Student: The target is a DUF982 domain-containing protein from the Rhizobium/Agrobacterium group: MSISWNIPVELQFPSSGRVSVSGPQEALDYLLAIWPTEDGELYMKCKAACMEALEGVTPVEEARTIFQSAAAEVGIGLGPNQVRPS

The starting design is a 93-residue minibinder: MEESLLEKYERLLQDMITRFKREIKKAKSAEDRRELAREYLEELQGYREEFLALAKASFKSEDPDDILSEEDIIRFLHLYHSYRNELEEIANE

How does it sit?

Tutor: All structures and binding outcomes here are computed predictions, not measurements. On the binder's third helix, E70, I73 and I74 cover target F13 and I34, while L77 and H81 rest against target D29 and Y30. From the second helix, R48 forms a salt bridge with target D29 and L52 touches target A33. Each design builds on the best so far, the parent.

Student: Does E71->L/R84->S/N85->D favour binding? E71 makes a backbone hydrogen bond to target S16, R84 touches target Q25 and pairs with E26, and N85 grazes that glutamate.

Tutor: It is predicted to disfavour binding. No reliable pose emerges, but removing a positive charge and adding a negative one near target E26 may be costly.

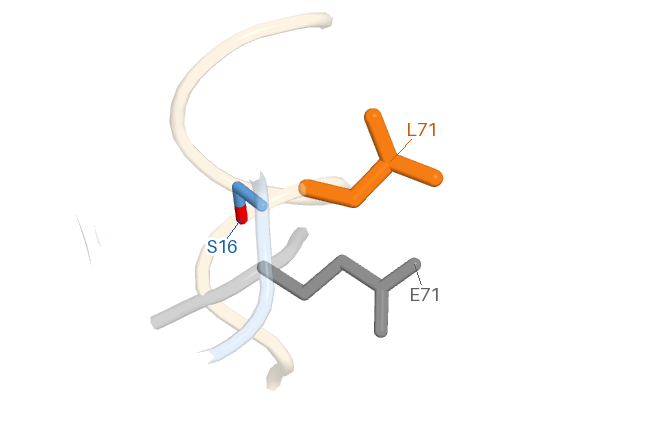
E71->L beside target S16, with the old side chain gray, the new one orange and the target blue. Only one of the repeated predictions is pictured each time, with dashes for its possible hydrogen bonds; the description keeps to bonds found in a majority of the models.

Student: Could N92->S boost binding? N92 hydrogen-bonds to the backbone of target M1.

Tutor: No, predicted binding stays level, so the parent stands. Serine rests against M1 without that bond, which suggests the bond matters little.

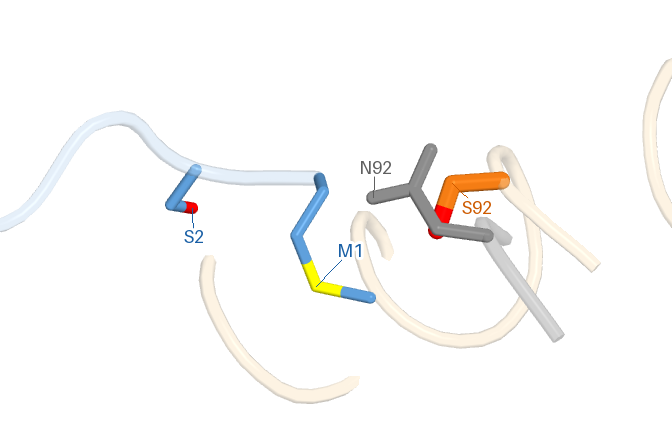
N92->S beside target M1 and S2.

Student: Would F59->K strengthen the grip? F59, on the second helix, has no lasting target contact.

Tutor: Yes, the modelled grip strengthens, and this becomes the parent. Lysine hydrogen-bonds to the backbone of target W35 and forms a salt bridge with target E38. Its charged tip apparently engages polar partners that phenylalanine cannot.

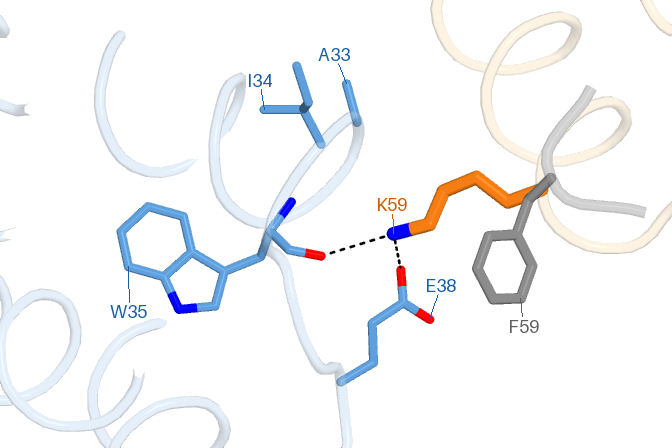
F59->K with target A33, I34, W35 and E38.

Student: Is A55->V/E70->Y/H81->Y stronger or weaker? A55 grazes target A33. E70 touches target F13 and I34 and hydrogen-bonds to S15 and S16. H81 touches target E26 and Y30 and hydrogen-bonds to D29.

Tutor: Far weaker in the prediction, with no dependable pose. The bulky tyrosines may disrupt both hydrogen-bonding sites, though no single mutation can be blamed.

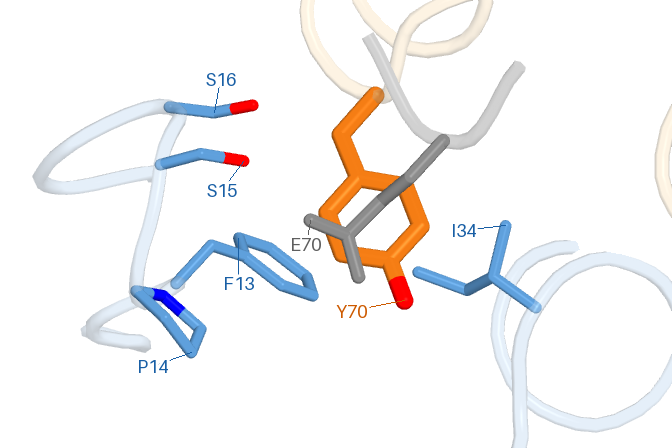
E70->Y with target F13, S15, S16 and I34.

Student: Does A55->I/H81->I/R84->N favour binding? A55 and H81 sit as before, and R84 touches target Q25.

Tutor: It disfavours predicted binding. I55 meets target A33, and I81 keeps target E26 and Y30 but loses D29, while N84 has no steady partner. The lost contacts plausibly outweigh the added packing.

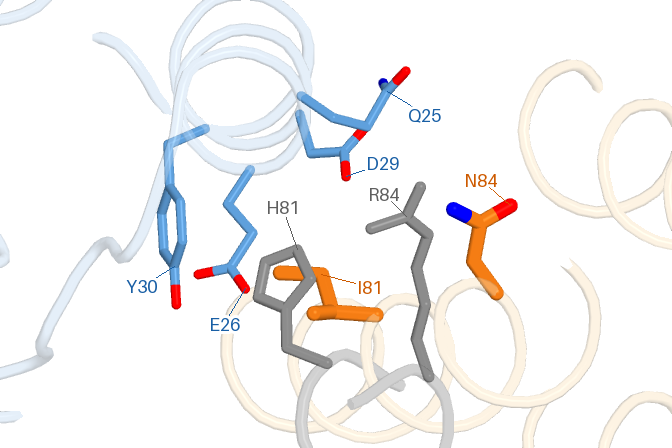
H81->I/R84->N with target Q25, E26, D29 and Y30.

Student: Could L52->I/I74->L/H81->A boost binding? L52 touches target A33, I74 meets target F13, S16, V19 and I34, and H81 bonds to target D29.

Tutor: No, computed binding drops. I52 adds target L32 and L74 trades target S16 for Y30, but A81 only brushes target E26. Losing histidine's packing and hydrogen bond is a possible cause.

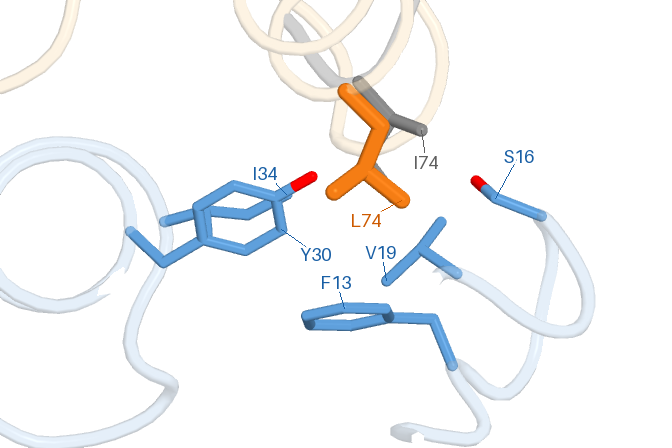
I74->L with target F13, S16, V19, Y30 and I34.

Student: Would N92->S strengthen this parent, where N92 only skims target M1 and S2?

Tutor: No, predicted binding stays roughly where it was. Serine again rests on M1, apparently a peripheral contact, and the parent is unchanged.

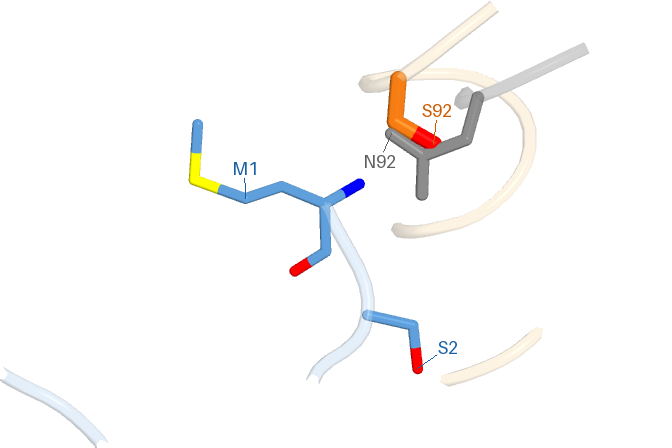
N92->S near target M1 and S2.

Student: Is K56->R stronger or weaker? K56, on the second helix, has no stable target partner.

Tutor: Neither; the prediction is comparable, probably because arginine finds no partner either. The parent still carries only F59->K.

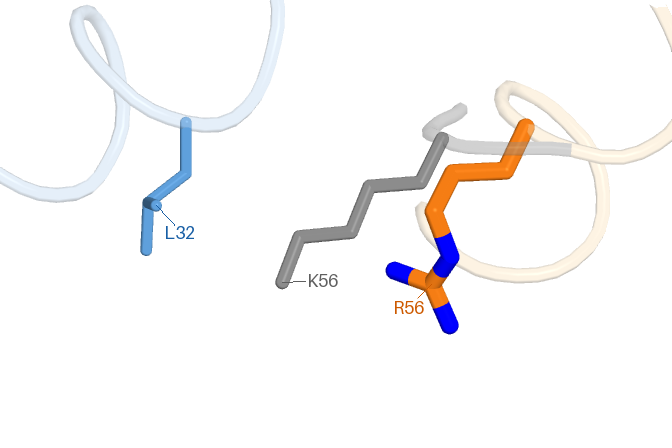
K56->R near target L32.

Student: Does R48->I/E70->W/R84->F favour binding? R48 pairs with target D29, E70 bonds to target S15 and S16, and R84 touches target Q25.

Tutor: It strongly disfavours predicted binding, leaving no trustworthy pose. These hydrophobic replacements probably suit the polar partners poorly, though their effects cannot be separated.

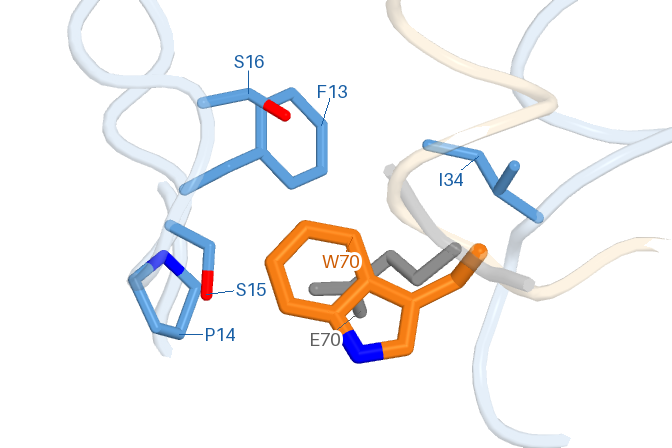
E70->W with target F13, S15, S16 and I34.

Student: Could L52->I/H78->L/N92->S boost binding? L52 touches target A33, H78 on the third helix grazes target Y30, and N92 skims target M1 and S2.

Tutor: Yes, predicted binding rises greatly, making this the parent. I52 shifts to target L32, while L78 and S92 only brush target Y30 and M1. Binder K59 gains target I34, and E70 loses its bond to target S16. These small shifts do not explain so large a gain.

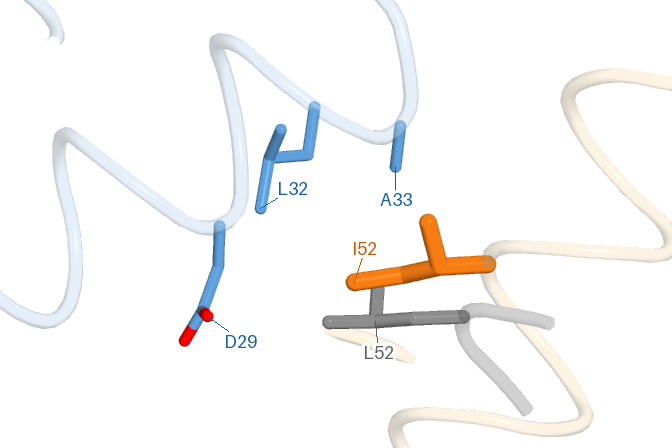
L52->I with target D29, L32 and A33.

Student: Would N85->R strengthen the grip? N85, on the third helix, grazes target E26.

Tutor: No, the modelled grip weakens. Both R85 and R84 form salt bridges with target E26, while K59 loses target I34. The cause is unclear, but extra salt bridges evidently guarantee nothing.

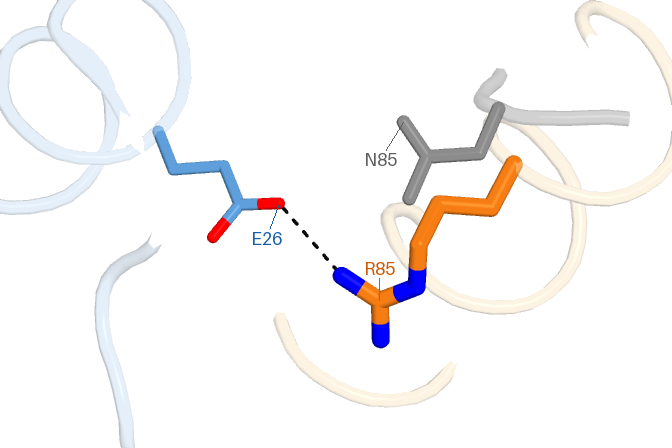
N85->R beside target E26.

Student: Is E70->D/I73->V/I74->L stronger or weaker? All three touch target I34. E70 also meets target F13 and bonds to S15, I73 meets target A33, and I74 meets target F13 and S16.

Tutor: Far weaker, by prediction. V73 keeps its partners and L74 trades target S16 for V19 and Y30, but D70 retains only I34. Aspartate may be too short to reach the target's serine loop, though the other mutations could contribute.

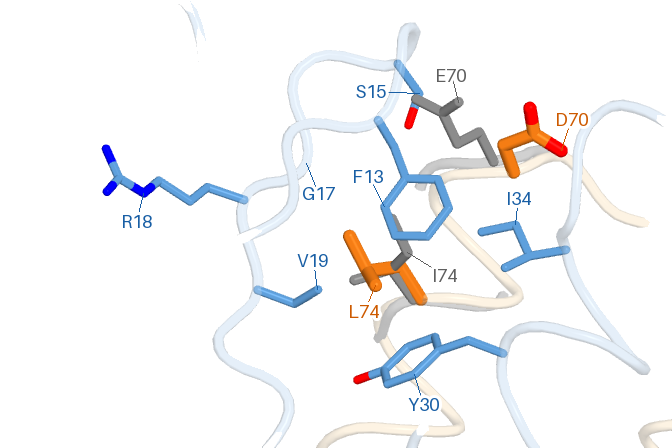
E70->D/I74->L with target F13, S15, V19, Y30 and I34.

Student: Does K56->R/R75->Q/N85->R favour binding? K56 now touches target L32, R75 has no steady contact, and N85 grazes target E26.

Tutor: It does neither in the prediction, so the parent stays. R56 bonds to the backbone of target L32 and pairs with E38, Q75 remains free, and R85 skims target S22 and E26. A gain from R56 might offset a cost from R85.

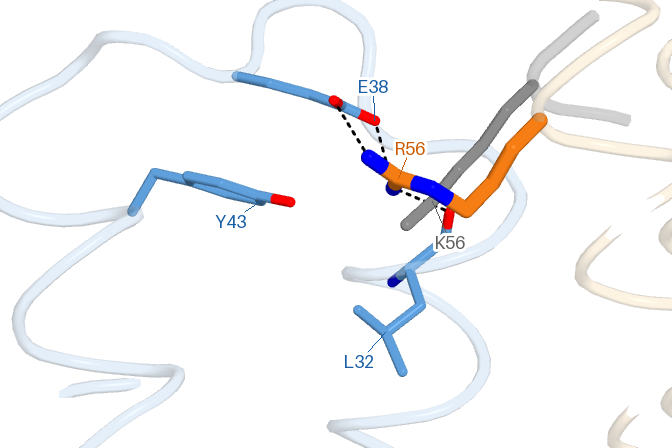
K56->R with target L32, E38 and Y43.

Student: Could E2->P/S61->A boost binding? Both sit in binder loops without lasting target contacts.

Tutor: Yes, computed binding improves, and this becomes the parent. Neither new residue engages the target, and K59 loses target I34, so contacts do not explain it. An effect on the binder's own fold is possible.

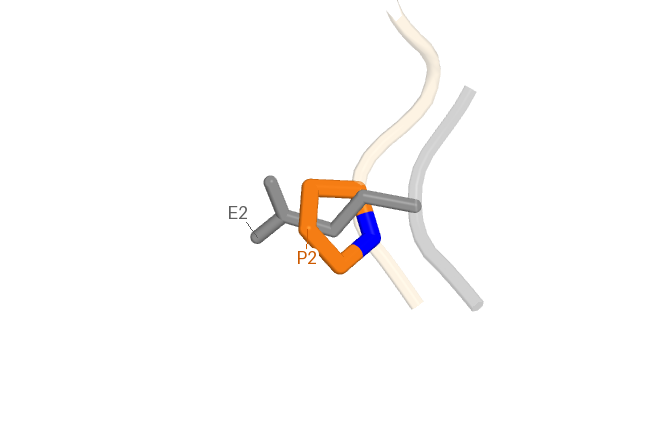
E2->P, with no target residue near enough to draw.

Student: Would K56->R/I74->V/Y80->L strengthen the grip? K56 touches target L32, I74 meets target F13, S16, V19 and I34, and Y80 grazes target D29.

Tutor: Yes, predicted binding strengthens, and all three carry forward. R56 again bonds to target L32 and E38, V74 keeps target F13 and S16, and L80 only brushes D29. Binder R84 gains a salt bridge with D29, while E70 loses a bond to target S15. The new charge pairs may help, but no mutation is isolated.

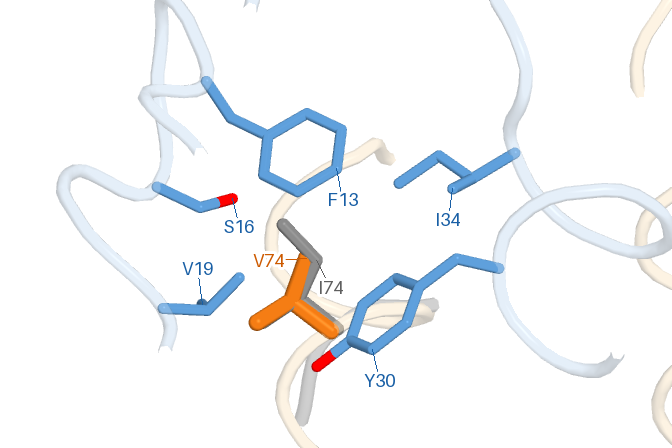
I74->V with target F13, S16, V19, Y30 and I34.

Student: Is E71->M stronger or weaker? E71 makes a backbone hydrogen bond to target S16.

Tutor: Neither; predicted binding is comparable, and the parent stays. Methionine rests on target S15, while K59 loses its bond to target W35. The gain and losses may roughly cancel.

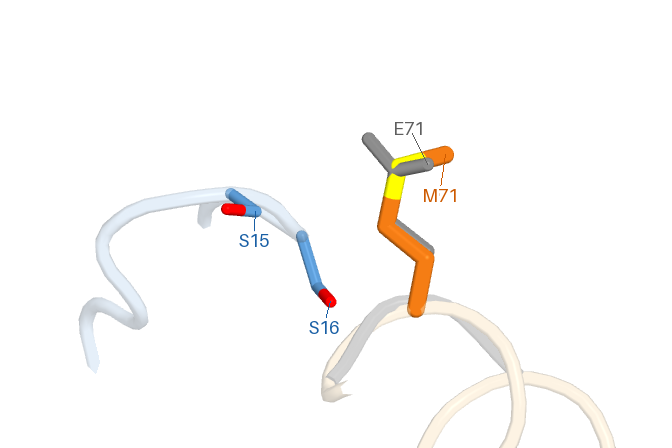
E71->M beside target S15 and S16.

Student: Which design comes out best overall?

Tutor: The one carrying E2->P/L52->I/K56->R/F59->K/S61->A/I74->V/H78->L/Y80->L/N92->S. It has a confidently modelled interface and is predicted to bind far better than the start: MPESLLEKYERLLQDMITRFKREIKKAKSAEDRRELAREYLEELQGYREEFIALARASKKAEDPDDILSEEDIVRFLLLLHSYRNELEEIASE

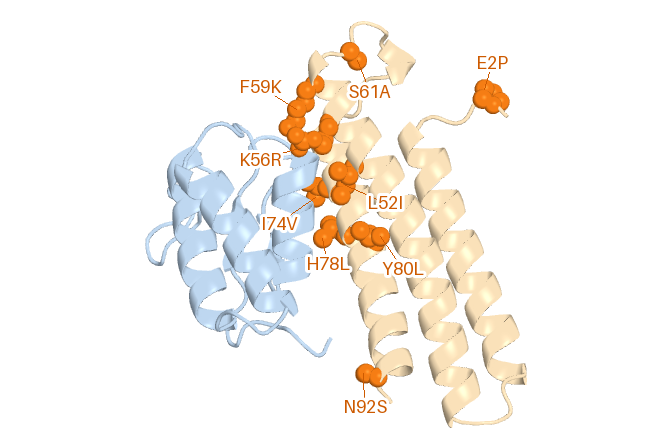
The final complex, with the target pale blue, the binder pale orange and mutated side chains as orange spheres.

Student: What does this target want from a binder?

Tutor: The predictions favour long, positive side chains at binder positions 59 and 56, reaching target E38 and nearby backbone. Only K59 shows a benefit alone. They also favour keeping E70 against the target's S15 and S16 loop, and R48, H81 and R84 around target D29. Aliphatic residues at 52, 73, 74 and 77 cover target F13, Y30 and L32 to I34.

They argue against shortening E70 or making it aromatic, replacing H81, and removing those arginines, although that evidence comes from combined mutations. Arginine at 85 alone also lowers predicted binding, despite its salt bridge.